# Reshaping an antibody Fv against a DUF3224 protein

The target was a bacterial DUF3224 domain-containing protein.

Target sequence: MNAKGTFTIEFRPEPPLDQADGITLARMSGDKRFSGPLEAESAVHMLSARASEHDSAAYVAIERVVGTLGGKRGSFVLVHRGVSDRGQLALTVAVVPDSGTGALRGLSGEMAIAIEDGAHHYDFEYSLPS

Starting Fv, with each chain numbered sequentially: VH: EVQLVESGGGLVQPGGSLRLSCAASGFTVSSFIMHWVRQAPGKGLEWVGWIYLKRGETDYADSVKGRFTISADTSKNTAYLQMNSLRAEDTAVYYCARLDPTGGYWGQGTLVTVSS VL: DIQMTQSPSSLSASVGDRVTITCRASQDVMDLLAWYQQKPGKAPKLLIYSASYLQSGVPSRFSGSGSGTDFTLTISSLQPEDFATYYCQQALYLNRTFGQGTKVEIK

A model of the two together, with the target as the first chain:
């Protein structure tokens, strides 16, 4: 099953947890709003590392998404893992196993994220138990 | 369509007060961070402050902190800038704006002149 | 607050010239940097968001690049209507800060 739409995000950076030798470790949160077949809101919590000399970075994030997916109400958790090797990004965003609640119990899937025409676009490939 | 319309500008004496309004349409002010930005004659853009109703938060530039207050009325879909203890250096065109990470929407501005 | 420093503060160029404006942030802002164009008596107009993405309706002669702390706006072939002041603005921190502006004048 597939859901494609957009989201907005407002970041809330925190003071660096550690900053030395051109390396920054930081915590950041954000407020997200999803539109389309996924109509939901989330608070995302991120932990990041940035090596500023060559523009390399990594982040992990957890977000609880609450709302409707294809008309089914519930919640689920997404886990992000991103690594940028001198600007080349490898990103995975996946549903945490057994995190689905309500009508989304048993949800599994992966989400791709892209910026197009002034918006963040999601492409969510997912499965629900029959 | 996102639209922002400022009003309430005018001439005021130093030490006076003025309240600006920002009527929004095409979105709900409670769902987005609303910014005020000003521009003194012949000068650059200066961020003034923001309100985030969803979290009940505000913040202000040091130059106006303690004198200016941002509020909003969700029933009117309108943000406000209350300016107190006005000084000559507060003379500017005042814009309300949505300065989203991937978007920027501005009103046409309203002129505030602080002069004796 | 994050300090944004633009260079140059002004420039003069002829129609058809390539124009480059730079912006430096005092801290890492990721790619969350916007470029605005402002003409006299008008509100700022968004040209570029997220460092390199062209806003809908903006001519393709405008482009942006950079990440972290160093950013560039380029006009590949200056047109008479590009006579304006240009501002960078960081969008990572909620206290949105602007560069001082770059005035582009047609020779």
């Amino acid at each position: 099953m597939n859901a494609k739409g957009t989201f907005t995000i407002e970041f809330r950076p925190e003071p660096p947890l550690d900053q030395a030798d051109g390396i920054t470790l930081a915590r950041m949160s954000g407020d997200k709003r999803f539109s389309g077949p996924l109509e939901a809101e989330s608070a995302v919590h991120m932990l990041s590392a940035r090596a500023s000399e060559h523009d390399s970075a990594a982040y992990v994030a957890i977000e609880r998404v609450v709302g409707t997916l294809g008309g089914k109400r519930g919640s689920f958790v997404l886990v992000h893992r991103g690594v940028s090797d001198r600007g080349q990004l490898a990103l995975t965003v996946a549903v945490v196993p057994d995190s689905g609640t309500g009508a989304l119990r048993g949800l599994s899937g992966e989400m791709a994220i892209a910026i197009e025409d002034g918006a963040h676009h999601y492409d969510f490939e997912y499965s629900l138990p029959s | 369509e996102v639209q922002l319309v400022e009003s309430g500008g005018g001439l005021v004496q130093p030490g006076g007060s003025l309240r600006l309004s920002c009527a929004a349409s095409g979105f709900t002010v409670s769902s987005f961070i609303m910014h005020w930005v000003r521009q003194a004659p012949g000068k650059g853009l200066e961020w003034v402050g923001w309100i985030y109703l969803k979290r009940g938060e505000t913040d202000y530039a040091d130059s106006v902190k303690g004198r200016f207050t941002i509020s909003a009325d969700t029933s009117k879909n309108t943000a406000y800038l209350q300016m107190n203890s006005l000084r000559a250096e507060d003379t500017a065109v005042y814009y309300c704006a949505r300065l989203d990470p991937t978007g920027g929407y501005w009103g046409q501005g309203t002129l505030v002149t602080v002069s004796s | 607050d994050i300090q944004m420093t633009q260079s140059p503060s002004s420039l003069s160029a002829s129609v058809g010239d390539r124009v480059t404006i730079t912006c430096r942030a005092s801290q890492d802002v990721m790619d969350l940097l916007a470029w605005y164009q402002q003409k006299p008596g008008k509100a700022p107009k968004l040209l570029i968001y997220s460092a390199s993405y062209l806003q809908s309706g903006v001519p393709s002669r405008f482009s942006g690049s950079g990440s972290g702390t160093d950013f560039t706006l380029t006009i590949s072939s200056l047109q008479p209507e590009d006579f304006a002041t240009y501002y960078c603005q960081q969008a990572l921190y909620l206290n949105r800060t602007f560069g001082q502006g770059t005035k582009v004048e047609i020779k």

Every structure and outcome here was computed, and none was confirmed by experiment.

## Light CDR1 and heavy CDR2

Round 1 put lysine in place of light Met30, and predicted binding dropped sharply. The methionine had only grazed target Met28, and the variant could not be placed reliably. A charge may have been unwelcome beside that nonpolar side chain, but so faint a contact explained little.

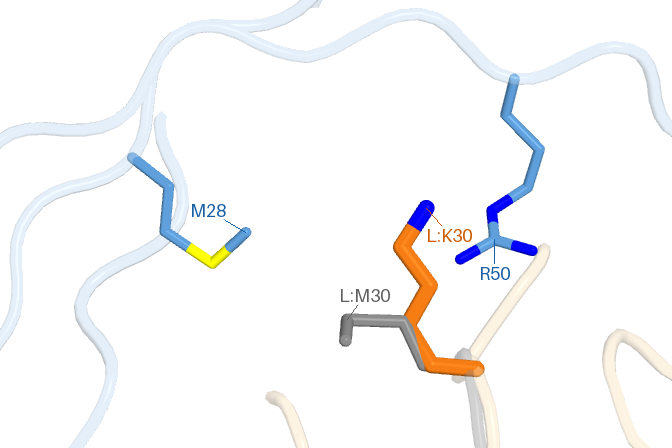
Lysine (orange) in place of light Met30 (gray), laid onto the parent's pose, with target Met28 and Arg50 in blue. Each close-up shows one of several predicted models, with close polar atoms joined by dashes; only those that persist from model to model count as bonds in the text.

Round 2 put phenylalanine in place of heavy Tyr52 and arginine in place of heavy Lys54. The variant gained predicted affinity and became the parent. Phe52 gave up tyrosine's hydrogen bond to target Asp31 but rested against that residue. Where lysine had paired only with target Glu41, Arg54 formed salt bridges to both Asp31 and Glu41 and hydrogen-bonded to the target backbone at Lys32 and Ser42. Arginine's broad guanidinium group plausibly suited this cluster of acceptors, though neither substitution was tested alone.

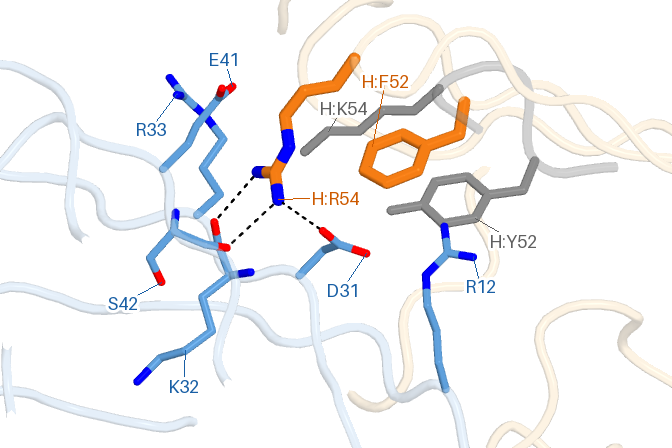
Phenylalanine at heavy 52 and arginine at heavy 54, with target Asp31, Lys32, Glu41 and Ser42.

## Heavy CDR1 and its neighbors

Round 3 tried arginine in place of heavy Ser31, proline in place of heavy Ile33 and lysine in place of heavy Arg54. Calculations indicated that the set disfavored binding. Arg31 reached target Glu41 but brought positive charge close to target Arg33, which serine had simply touched. Pro33 kept isoleucine's contact with target Glu10. Lys54 retained only the Glu41 salt bridge, so the shrunken network was one likely cost.

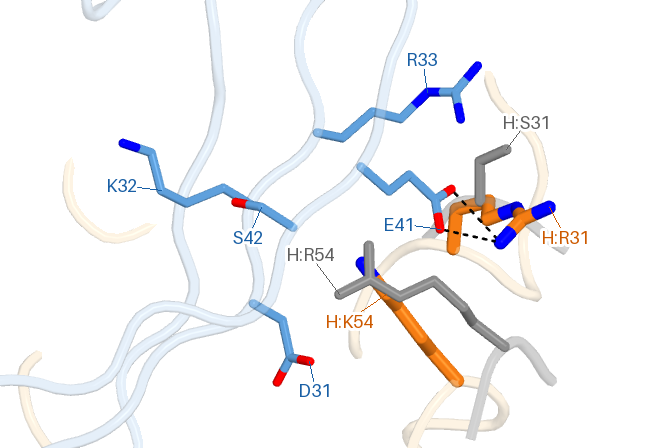
Arginine at heavy 31 and lysine at heavy 54, with target Asp31, Arg33 and Glu41.

Round 4 combined phenylalanine in place of heavy Ser31, valine in place of heavy Ile33 and glutamate in place of heavy Asp100. Predicted affinity improved on the parent, and all three were carried forward. Phe31 lay against target Arg33, offering a broader surface than serine, while Val33 still touched target Glu10. The longer Glu100 reached target Thr8, although its charge remained near Glu10. Heavy Phe32 also met Thr8, and heavy Pro101 shifted from Glu10 to target Phe11. No single substitution could take the credit.

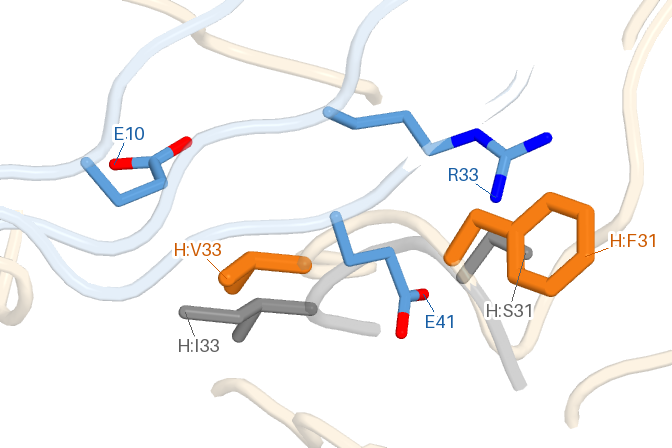
Phenylalanine at heavy 31 and valine at heavy 33, with target Glu10 and Arg33.

For round 5, with glutamate in place of heavy Phe31 and leucine in place of heavy Phe32, the prediction was a steep fall in binding. Both rings had leaned on target Arg33, and Phe32 on Thr8 too. Glutamate might have been expected to pair with the arginine, but no dependable complex emerged. Losing the neighboring rings together may have removed too much packing.

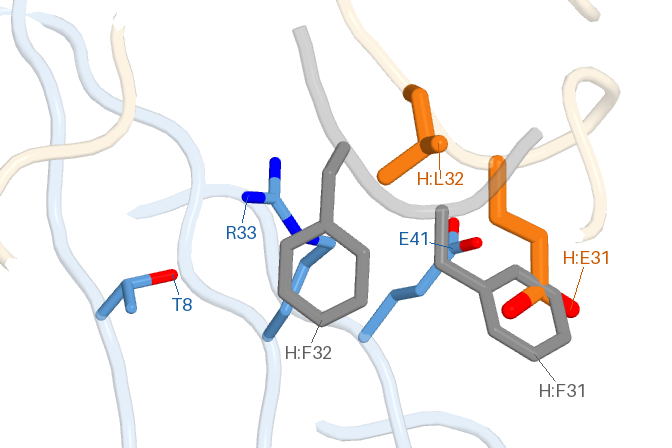
Glutamate at heavy 31 and leucine at heavy 32, with target Thr8 and Arg33.

Round 6 introduced asparagine in place of heavy Val33, glutamate in place of heavy Arg55 and leucine in place of light Tyr93. Modelled binding dropped heavily, and the variant's position was uncertain. In the parent, Val33 had touched target Glu10, Tyr93 had covered target Pro13, and Arg55 had paired with target Asp31 despite nearby target Arg12. Reversing that charge could have repelled Asp31, though the other substitutions may also have hurt.

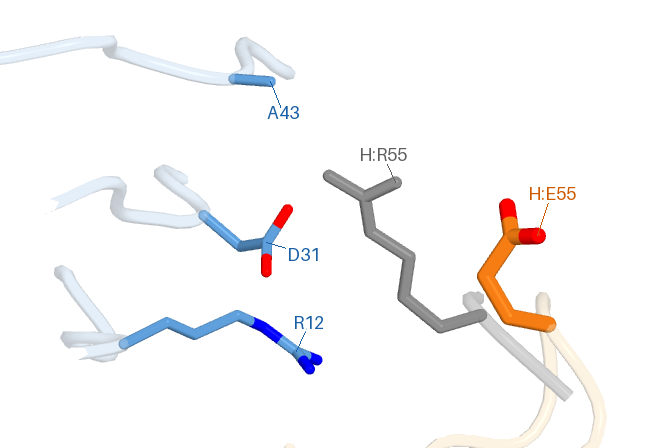
Glutamate in place of heavy Arg55, laid onto the parent's pose, with target Arg12 and Asp31.

Round 7 paired isoleucine in place of heavy Phe31 with proline in place of light Ser56, in light CDR2. This variant lost a great deal of predicted affinity. Ile31 still met target Arg33, and Pro56 settled against target Asp117, which serine had only brushed. Heavy Phe32 lost touch with Arg33, but that seemed too little to explain the decline.

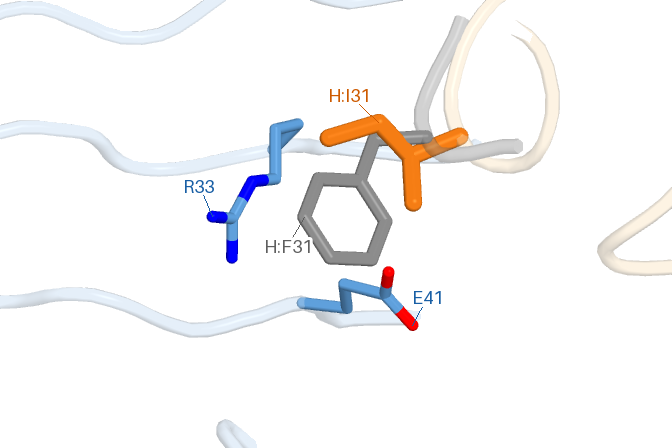
Isoleucine in place of heavy Phe31, with target Arg33 and Glu41.

Round 8 tested isoleucine in place of heavy Phe31 alone. Calculations indicated that it weakened binding, though less severely, suggesting that the proline had added its own cost. The Arg33 contact survived and the light chain gained contacts at target Asp117 and Gly118. However, heavy Phe32 and Glu100 left target Thr8, and heavy Pro101 left target Phe11. Isoleucine, which branches close to the backbone, may have changed how the loops sat.

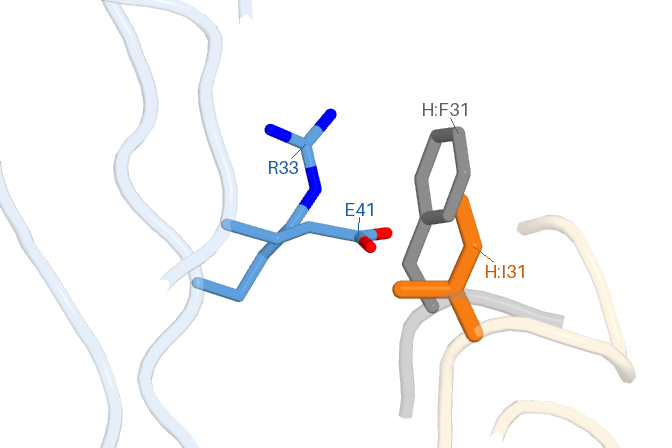
The lone substitution of isoleucine at heavy 31, with target Arg33 and Glu41.

## Heavy CDR3 and the surrounding loops

With leucine in place of heavy Arg98, round 9 fell far below the parent in predicted affinity. The arginine had scarcely reached target Thr8, yet without it no trustworthy binding mode was found. Arginine at the base of heavy CDR3 often supports the loop's shape, so its role may have been structural.

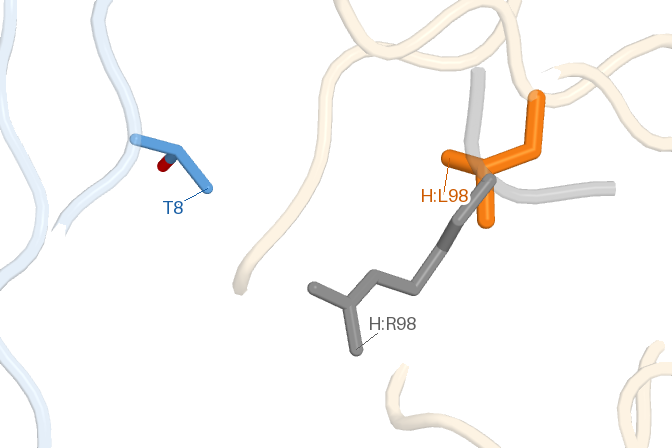
Leucine in place of heavy Arg98, with target Thr8.

Round 10 brought tryptophan in place of heavy Arg98, glutamate in place of light Asp28 and phenylalanine in place of light Tyr93. Predicted binding was down by a wide margin, and the complex could not be modelled with confidence. The light-chain substitutions were conservative, preserving the charge that had paired with target Arg50 and the ring that had covered target Pro13. Given round 9, losing Arg98 was the leading suspect.

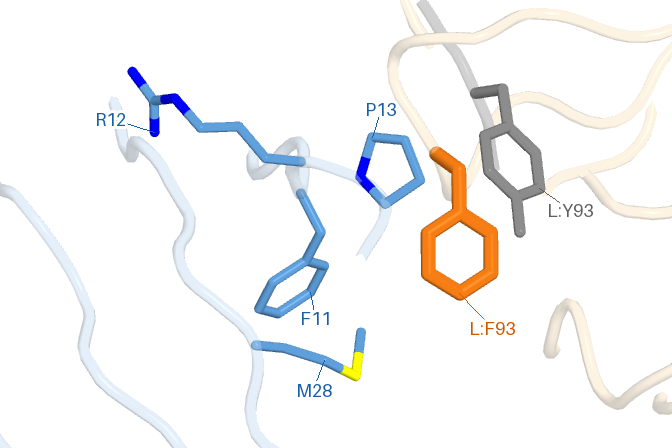
Phenylalanine in place of light Tyr93, with target Phe11, Arg12 and Pro13.

Round 11 put aspartate in place of heavy Pro101. Predicted binding rose, and this design became the parent. Aspartate kept proline's contact with target Phe11 and also reached target His120, forming a hydrogen bond that proline's side chain could not. Neighboring heavy Thr102 gained contact with target Ile115. A short acceptor apparently suited the histidine, and here the gain belonged to one substitution.

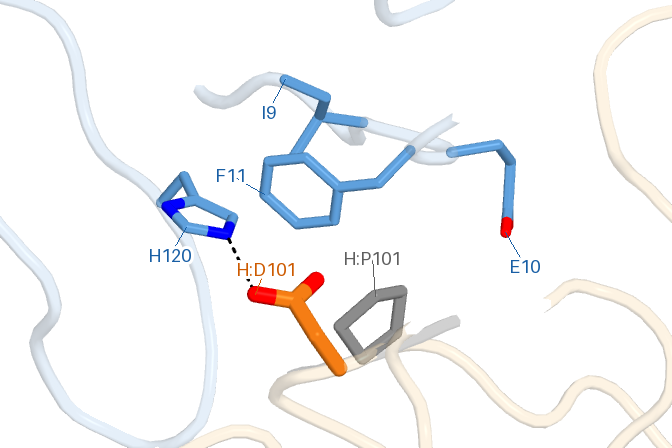
Aspartate in place of heavy Pro101, with target Phe11 and His120.

In round 12, the variant with tyrosine in place of heavy Phe31 roughly kept its predicted affinity, and the parent was retained. The ring lay against target Arg33 as before, and the added hydroxyl found no new partner.

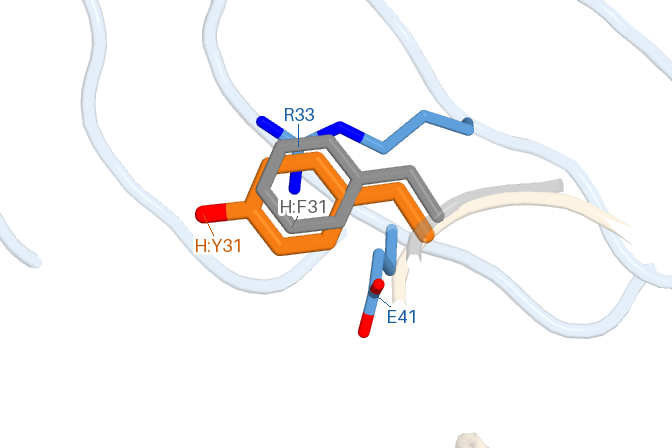
Tyrosine in place of heavy Phe31, with target Arg33 and Glu41.

Round 13 combined proline in place of heavy Asp101 with aspartate in place of light Leu92. Calculations indicated that the pair strongly disfavored binding, with no reliable placement on the target. Proline could not keep the His120 hydrogen bond, but the round 4 design had tolerated it and differed from this variant only at light 92. That implicated the aspartate, probably because it put a charge where leucine had nestled against nonpolar target Phe11 and Pro13.

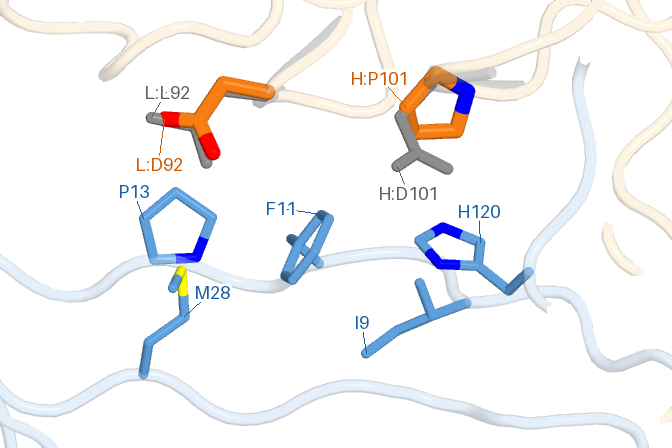
Proline at heavy 101 and aspartate at light 92, laid onto the parent's pose, with target Phe11, Pro13 and His120.

Round 14 tried glutamine in place of heavy Glu100, threonine in place of heavy Asp101 and threonine in place of light Tyr49, a framework residue. Predicted affinity declined from the parent. Gln100 removed the like charge near target Glu10 but hardly reached Thr8. Thr101 kept the Phe11 contact and hydrogen-bonded to the backbone of target Ile9, but lost His120. Tyr49 had lain against target Ile115 and Gly118 and bonded to the latter's backbone, whereas the shorter threonine only skimmed Gly118. Any of these losses could have contributed.

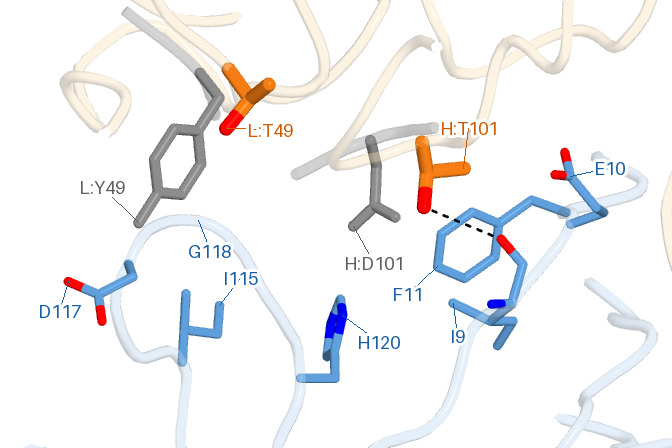
Threonine at heavy 101 and light 49, with target Ile9, Ile115, Gly118 and His120.

For glutamine in place of heavy Phe31 in round 15, the forecast was essentially flat, so phenylalanine stayed. Glutamine lay along target Arg33 and added a hydrogen bond to it, while heavy Asp101 lost contact with target Phe11. A ring therefore seemed dispensable at this position.

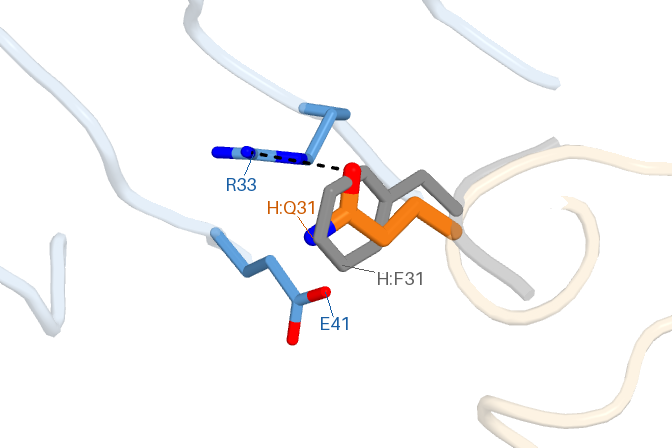
Glutamine in place of heavy Phe31, with target Arg33 and Glu41.

Round 16 put tyrosine in place of heavy Arg55 and asparagine in place of light Tyr49. Predicted binding dropped sharply. Tyr55 escaped the like charge of target Arg12 and hydrogen-bonded to target Asp31, but both the Arg55 and heavy Arg54 salt bridges to Asp31 vanished, as did Arg54's bond to the target Lys32 backbone. Asn49 made only glancing contact with target Ile115 and Gly118. Both patches appeared weakened, so the cost could not be apportioned.

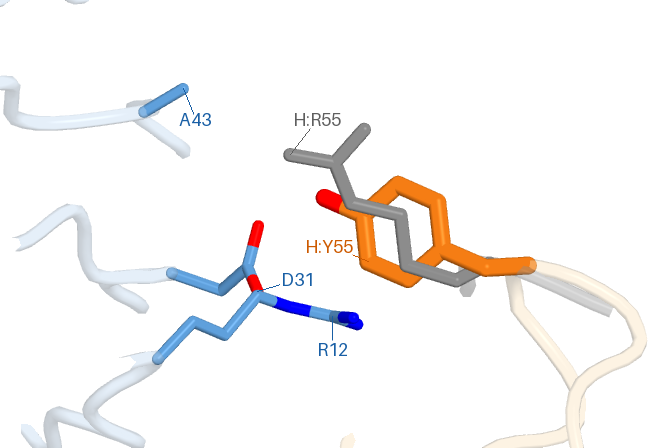
Tyrosine in place of heavy Arg55, with target Arg12 and Asp31.

## The whole interface

The best design came from round 11, with a confidently modelled interface and far better predicted binding than the start. It carried heavy Phe31, Val33, Phe52, Arg54, Glu100 and Asp101, with the light chain unchanged.

Final sequence: VH: EVQLVESGGGLVQPGGSLRLSCAASGFTVSFFVMHWVRQAPGKGLEWVGWIFLRRGETDYADSVKGRFTISADTSKNTAYLQMNSLRAEDTAVYYCARLEDTGGYWGQGTLVTVSS VL: DIQMTQSPSSLSASVGDRVTITCRASQDVMDLLAWYQQKPGKAPKLLIYSASYLQSGVPSRFSGSGSGTDFTLTISSLQPEDFATYYCQQALYLNRTFGQGTKVEIK

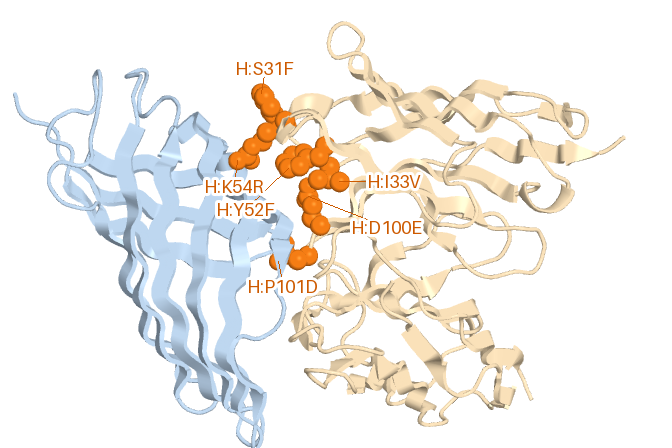
The final complex, with the target pale blue, the binder pale orange and the substituted side chains as orange spheres.

The predictions favored arginines at heavy 54 and 55 facing the target's acidic Asp31 and Glu41, and aspartate at heavy 101 for target His120. Beside target Arg33, heavy 31 accepted phenylalanine, tyrosine or glutamine. They also favored nonpolar light Leu92 against target Phe11 and Pro13, and the long, aromatic light Tyr49 over target Ile115 and Gly118, although Tyr49 was only changed alongside other residues. Salt bridges from heavy Glu57 to target Arg12 and light Arg96 to target Glu10 persisted but were never probed.

The predictions argued against isoleucine at heavy 31, lysine at light 30, aspartate at light 92, and replacing heavy Arg98, however little it touched the target.